# Reshaping a nanobody against SRP54

The starting design was a nanobody that had no dependable predicted position on its target, isoform 2 of the signal recognition particle subunit SRP54. All structures and changes in binding described here came from computation, not experiment.

Target sequence: MVLADLGRKITSALRSLSNATIINEEVLNAMLKEVCTALLEADVNIKLVKQLRENVKSAIDLEEMASGLNKRKMIQHAVFKELVKVKVYQHYESINSVLLSPF

Starting nanobody: QVQLQESGGGLVQAGGSLRLSCAASGSDTSIQLMGWYRQAPGKQRELVAHSIYDLGEIYADSVKGRFTISRDNAKNTVYLQMNSLKPEDTAVYYCNAKVDGSGYTTESYWGQGTQVTVSS

A model of the two together, with the target as the first chain:
Amino acid sequence: MVLADLGRKITSALRSLSNATIINEEVLNAMLKEVCTALLEADVNIKLVKQLRENVKSAIDLEEMASGLNKRKMIQHAVFKELVKVKVYQHYESINSVLLSPF
Amino acid sequence: QVQLQESGGGLVQAGGSLRLSCAASGSDTSIQLMGWYRQAPGKQRELVAHSIYDLGEIYADSVKGRFTISRDNAKNTVYLQMNSLKPEDTAVYYCNAKVDGSGYTTESYWGQGTQVTVSS
Repeated sequence: MVLADLGRKITSALRSLSNATIINEEVLNAMLKEVCTALLEADVNIKLVKQLRENVKSAIDLEEMASGLNKRKMIQHAVFKELVKVKVYQHYESINSVLLSPF
Repeated sequence: QVQLQESGGGLVQAGGSLRLSCAASGSDTSIQLMGWYRQAPGKQRELVAHSIYDLGEIYADSVKGRFTISRDNAKNTVYLQMNSLKPEDTAVYYCNAKVDGSGYTTESYWGQGTQVTVSS
């Protein structure tokens, strides 16, 4: 996978939250599957990708969250925190710059 | 180290079916990600399907509903059942396994490729 494609795919996955009318567990899982797939295609460590998915899900309580706008921002923030942990920017600096810009 | 042995490629008419197999062997038998990529002449290699423990199966949009990936963990073997084949499915199909390396990346292991040719 070309490095520019990783950033584009992750951004596309995060935009799916902005386009969804209702943020439920199904939408969250579909978005996370897209993020995880992009990371795996970029050869990110499999254990870290699984940990990213679990950490985002555990940080998000969809039933206790307020409006859908707040849910989207909190989910995007949680994903961003996990992307930093997997050190994608150290190996793909140009892609990390794109990913970090909207946050 | 992981060695991958592919089989099942060949020539088939459009609308037909093929089943690809990829057996993994070597010192690392706890492979959690196995899958298939393909590369048509003059095109970049593309993902066809992954089978990932705990994350399920992932398919390219162009093959959803027609291809099915499955895995026999006892044999360390992944299969790709290809139905309703089209001429645009013509490519060399590569088996891939990913194993975590040290640090933050994986190491990828690849088979030699098996040719699939779909005639009209």

Numbering runs sequentially along each chain rather than by an antibody scheme. All substitutions were in the binder, and each mutant was built on and compared with the current lead, the best design up to that point.

## 1. Asp54 to Phe

Asp54, in CDR2, had no assignable partners in the unsettled starting complex. Changing it to Phe was predicted to improve binding, and this mutant became the current lead. The ring lay against target Val49 and Lys50. A valine and a lysine's hydrocarbon stem offer a greasy surface, which probably suited an aromatic ring better than a carboxylate.

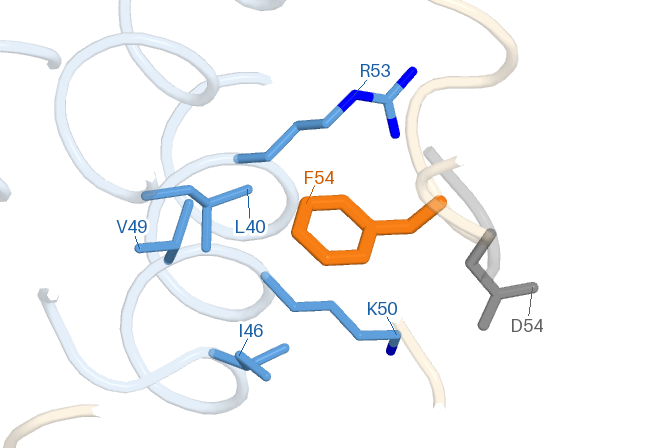
Asp54 to Phe, with the old side chain gray, the new one orange and target residues, including Val49 and Lys50, blue. Here and below, any dashes link polar atoms that lie close in one sampled model; the text follows the consensus of the predictions, so the two can differ.

## 2. Ile52 to Val and Leu55 to Met

In CDR2, Ile52 touched target Leu40, while Leu55 touched target Lys33 and Cys36. The double mutant came out ahead in the prediction, and both substitutions were carried forward.

The new residues kept those partners, and binder Met55 and Phe54 both reached target Arg53. Binder Lys98 also gained a hydrogen bond to the target's Leu40 backbone. Methionine's longer, flexible chain may have helped, though neither substitution was tested alone.

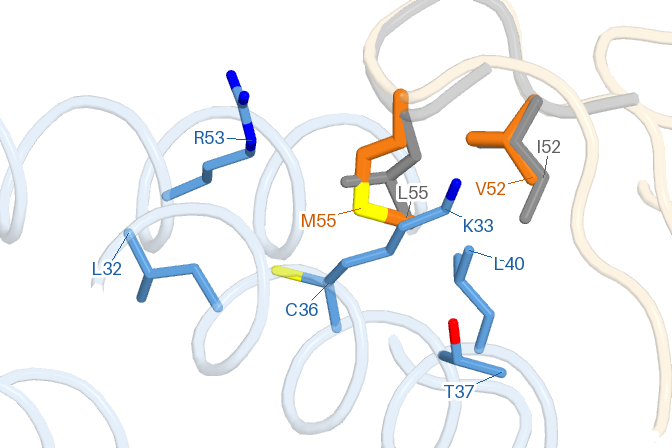
Ile52 to Val and Leu55 to Met beside target Lys33, Cys36, Leu40 and Arg53.

## 3. Lys98 to Arg

Lys98, in CDR3, formed a salt bridge with target Asp43 and hydrogen-bonded to the target's Leu40 backbone. Predicted affinity was lower with Arg. Both interactions survived, but neighbouring ones went, including binder Leu33 against target Ile46. The bulkier guanidinium group may have nudged the surrounding loops.

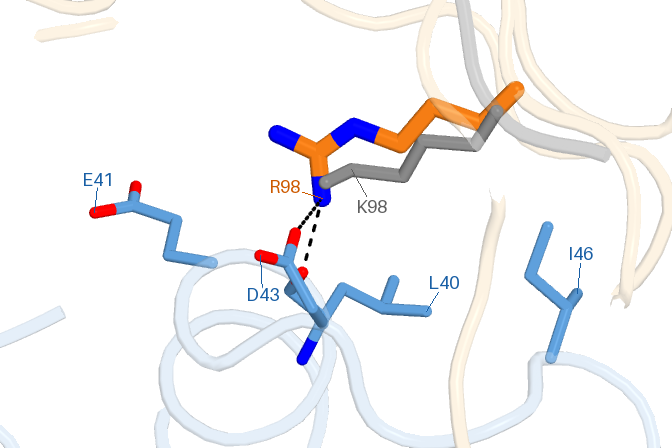
Lys98 to Arg near target Leu40 and Asp43.

## 4. Tyr53 to Asp and Gly101 to Val

Tyr53 in CDR2 rested on target Lys50, and the backbone of Gly101 in CDR3 hydrogen-bonded to target Asn45. This mutant underperformed in silico. Neither new residue held a lasting contact, and binder Asp100 traded target Asn45 and Ile46 for a salt bridge to Lys47. Losing either the ring or glycine's flexibility could have been responsible.

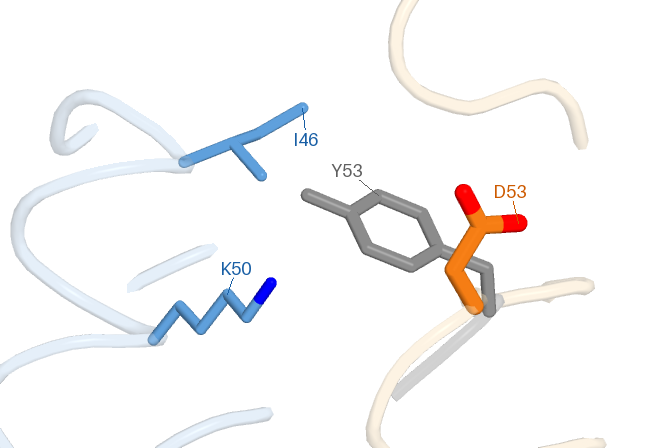
Tyr53 to Asp with target Ile46 and Lys50.

## 5. Lys98 to His and Gly103 to Gln

Within CDR3, Lys98 linked target Asp43 and Leu40, while the Gly103 backbone bonded to target Asn45. The pair was predicted to impair binding. His98 managed only a hydrogen bond to target Asp43, and Gln103 grazed target Asn45 and Leu48. Shorter and mostly uncharged, histidine was plausibly a poor stand-in for lysine, although the glycine substitution may also have contributed.

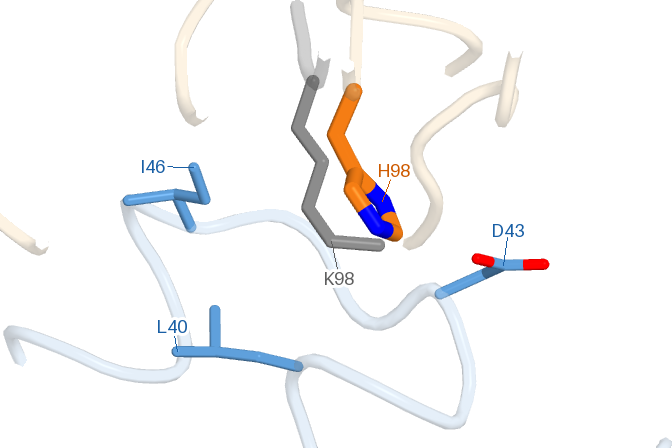
Lys98 to His near target Leu40, Asp43 and Ile46.

## 6. Leu33 to Ile

Leu33, in CDR1, sat against target Leu40 and Ile46. Predicted affinity was essentially unchanged with Ile, so the current lead stayed. The isomer touched the same residues, suggesting that this hydrophobic patch tolerated either branching pattern.

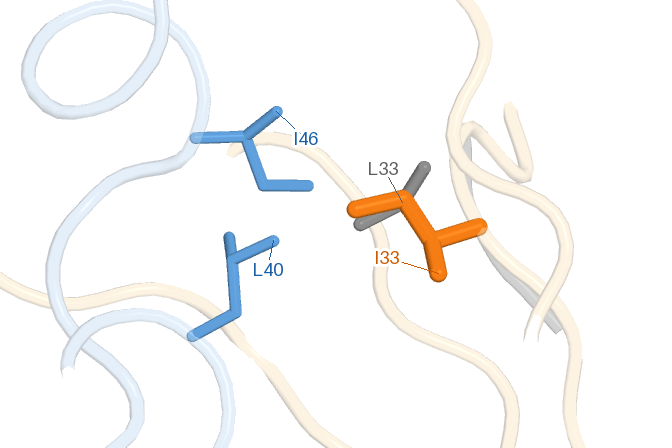
Leu33 to Ile beside target Leu40 and Ile46.

## 7. Leu33 to Val and Tyr104 to Phe

Leu33 touched target Leu40 and Ile46. Tyr104, in CDR3, lay against target Leu48, Val86 and Lys87 and shared a backbone hydrogen bond with target Asn45. The mutant came out level in the prediction and was not kept. Val33 lost target Leu40 and Phe104 lost target Val86, but their other contacts held, so the tyrosine hydroxyl seemed dispensable.

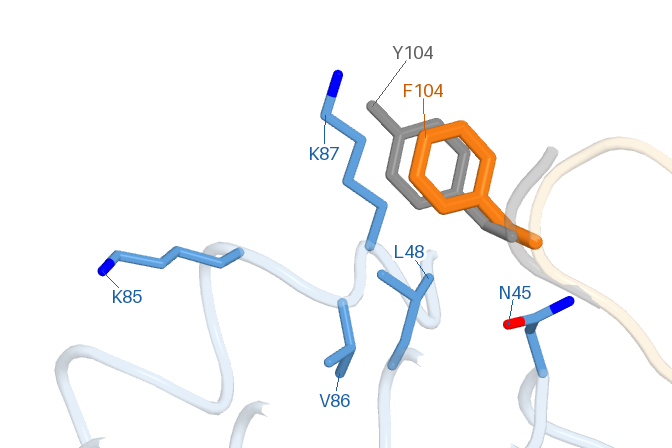
Tyr104 to Phe among target Asn45, Leu48, Val86 and Lys87.

## 8. Ile58 to Asp

Ile58, in CDR2, leaned on target Thr37. Asp performed about equally in silico and was not adopted. It hydrogen-bonded to target Thr37 and touched target Lys33, while binder His50 also met that threonine. The polar interaction may simply have offset the lost hydrophobic one.

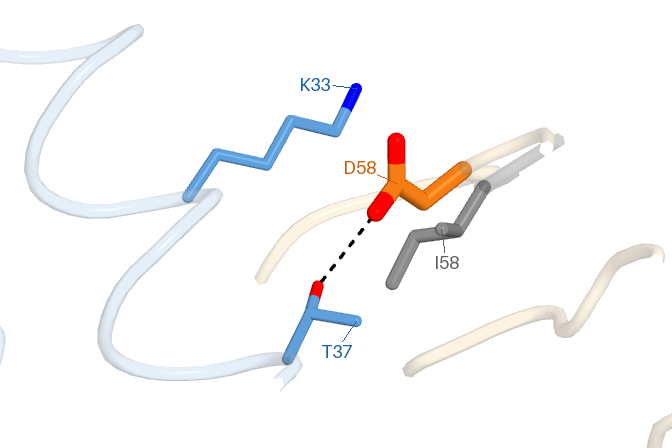
Ile58 to Asp with target Lys33 and Thr37.

## 9. Lys98 to Trp

This substitution replaced the CDR3 amine that engaged target Asp43 and the Leu40 backbone. Predicted affinity was far lower, and the nanobody could no longer be placed reliably. A large neutral ring cannot form the salt bridge and probably fitted this polar spot badly.

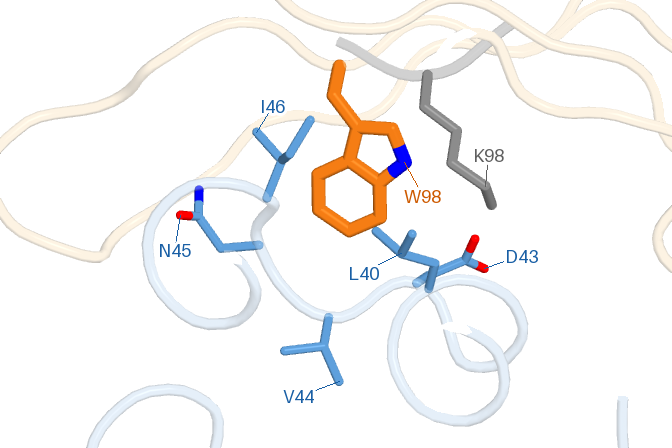
Lys98 to Trp near target Leu40, Asp43 and Asn45.

## 10. Phe54 to Ile

Phe54 of CDR2 covered target Val49, Lys50 and Arg53. The Ile mutant came out far behind in the prediction, with no settled binding mode. Hydrophobicity alone was apparently insufficient: a compact, branched side chain may not span this stretch of helix as a flat ring does.

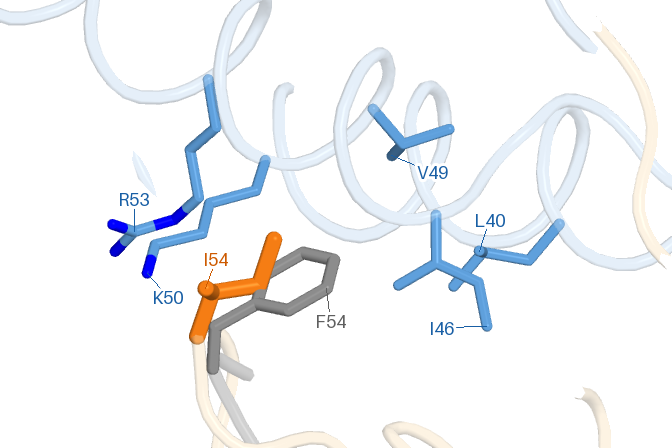
Phe54 to Ile beside target Val49, Lys50 and Arg53.

## 11. Met55 to Leu, Tyr104 to Asp and Thr106 to Arg

Met55 touched target Lys33, Cys36 and Arg53. In CDR3, Tyr104 and Thr106 paired backbone to backbone with target Asn45 and Asp43, respectively, and rested on nearby residues. Together the substitutions were predicted to impair binding.

Leu55 fell short of target Arg53, and neither Asp104 nor Arg106 stayed in contact. The new charges may have disrupted CDR3's backbone pairing, but the individual effects could not be separated.

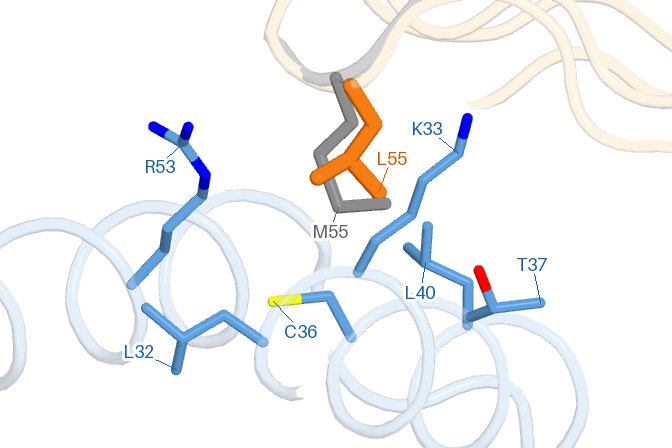
Met55 to Leu with target Lys33, Cys36 and Arg53.

## 12. Tyr53 to Phe, Phe54 to Trp and Thr105 to Asp

Tyr53 touched target Lys50, Phe54 covered target Val49, Lys50 and Arg53, and Thr105 in CDR3 skimmed the target's Asp43 to Asn45 loop. The mutant underperformed in silico.

Trp54 kept its partners and added target Ile46, but Phe53 disengaged and Asp105 remained marginal. Binder Val52 lost target Leu40, and binder Met55 lost target Arg53. The larger ring perhaps displaced its neighbours, though it was not tested alone.

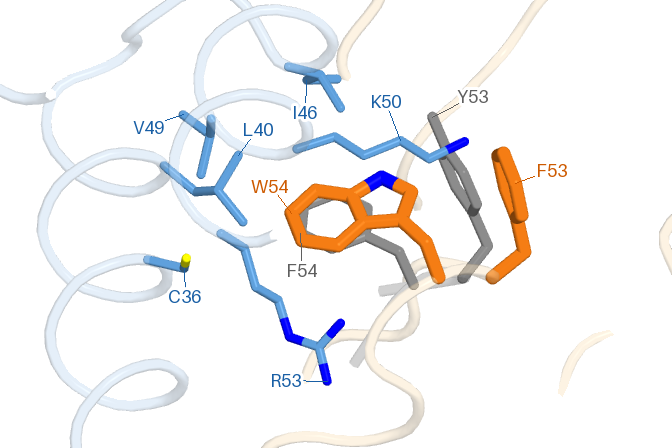
Tyr53 to Phe and Phe54 to Trp near target Ile46, Val49, Lys50 and Arg53.

## 13. Phe54 to His and Tyr104 to Leu

Phe54 lay on target Val49, Lys50 and Arg53, and Tyr104 on target Leu48, Val86 and Lys87. Replacing both was predicted to impair binding severely. No trustworthy arrangement remained to inspect. A smaller, more polar ring at position 54 was a reasonable suspect, but losing the CDR3 aromatic could also have mattered.

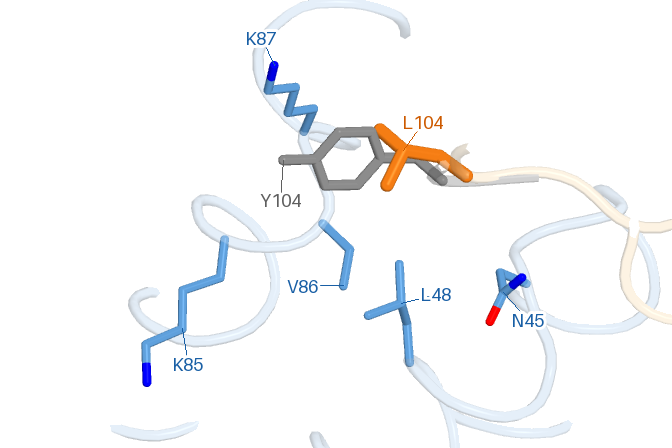
Tyr104 to Leu among target Asn45, Leu48, Val86 and Lys87.

## 14. Leu33 to Val

Here Leu33, the CDR1 partner of target Leu40 and Ile46, was shortened on its own. Predicted affinity stayed about the same, and the current lead was retained. Val33 touched only target Ile46, while binder Thr106 gained contacts along the target loop. Bridging both hydrophobic residues from position 33 appeared optional.

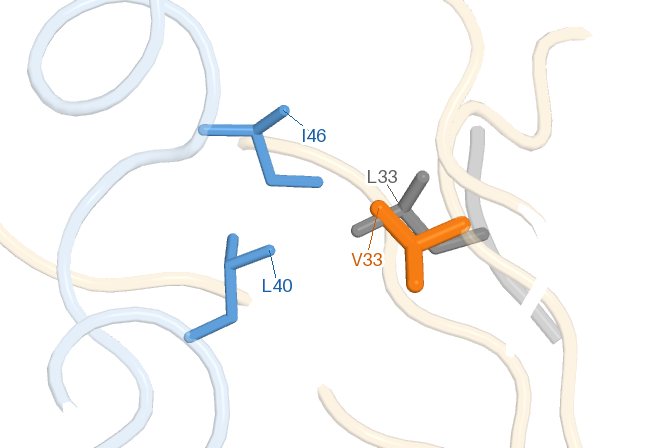
Leu33 to Val beside target Leu40 and Ile46.

## 15. Phe54 to Arg

The CDR2 ring lying across target Val49, Lys50 and Arg53 was exchanged for a positive side chain. This mutant came out far behind in the prediction. Arg54 found no stable partner, and binder Leu33 and Val52 lost hydrophobic contacts, although new hydrogen bonds formed to target Lys50. Repulsion from the target's basic residues likely compounded the loss of the ring.

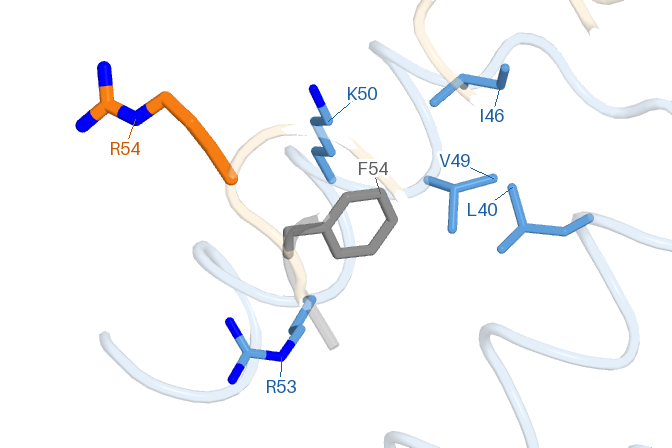
Phe54 to Arg near target Val49, Lys50 and Arg53.

## 16. Leu33 to Ile, Ile58 to Asp and Val99 to Trp

Leu33 touched target Leu40 and Ile46, Ile58 touched target Thr37, and Val99 in CDR3 had no persistent partner. The triple mutant outperformed the current lead in silico and replaced it.

Ile33 and Asp58 made the contacts they had made singly, while Trp99 only brushed target Ile46, which binder Phe54 now reached too. The first two substitutions had each been neutral, so either Trp99 or the combination presumably mattered. The contacts did not clearly explain the gain.

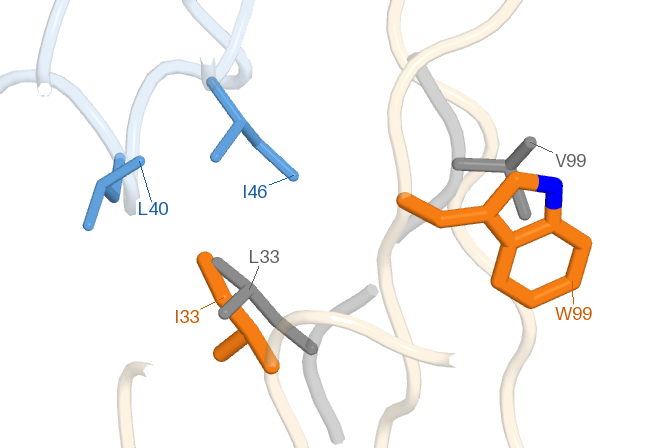
Leu33 to Ile and Val99 to Trp with target Leu40 and Ile46.

## What this target wants from a binder

Mutant 16 was the best design overall, carrying Ile33, Val52, Phe54, Met55, Asp58 and Trp99. It came out far ahead of the start in the prediction, with moderate confidence in the modelled interface.

Final nanobody: QVQLQESGGGLVQAGGSLRLSCAASGSDTSIQIMGWYRQAPGKQRELVAHSVYFMGEDYADSVKGRFTISRDNAKNTVYLQMNSLKPEDTAVYYCNAKWDGSGYTTESYWGQGTQVTVSS

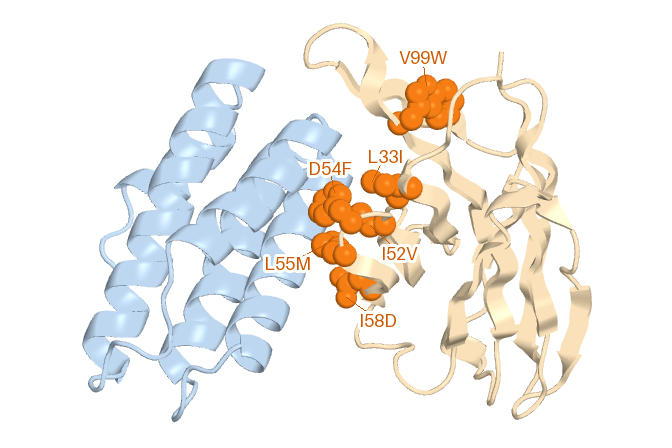
The final complex, with the target pale blue, the binder pale orange and side chains differing from the start as orange spheres.

The predictions favored a CDR2 built around Phe54, lying on target Ile46, Val49, Lys50 and Arg53 and flanked by Val52, Tyr53 and Met55. In CDR3, they favored a slender, positive Lys98 facing target Asp43 and the Leu40 backbone, an aromatic residue at 104, and hydrogen bonds from Asp100, Thr105 and Thr106 to the target's Asp43 to Lys47 stretch. Binder position 33 accepted Leu, Ile or Val, and position 58 accepted Ile or Asp. Trp99 was supported only in combination.

The predictions argued against charged or branched aliphatic residues at binder position 54, and against replacing Lys98, even with Arg. Less conclusively, since these came in combinations, they also disfavored His or Trp at 54, replacing Tyr53, Gly101 or Gly103, and adding charges at positions 104 to 106.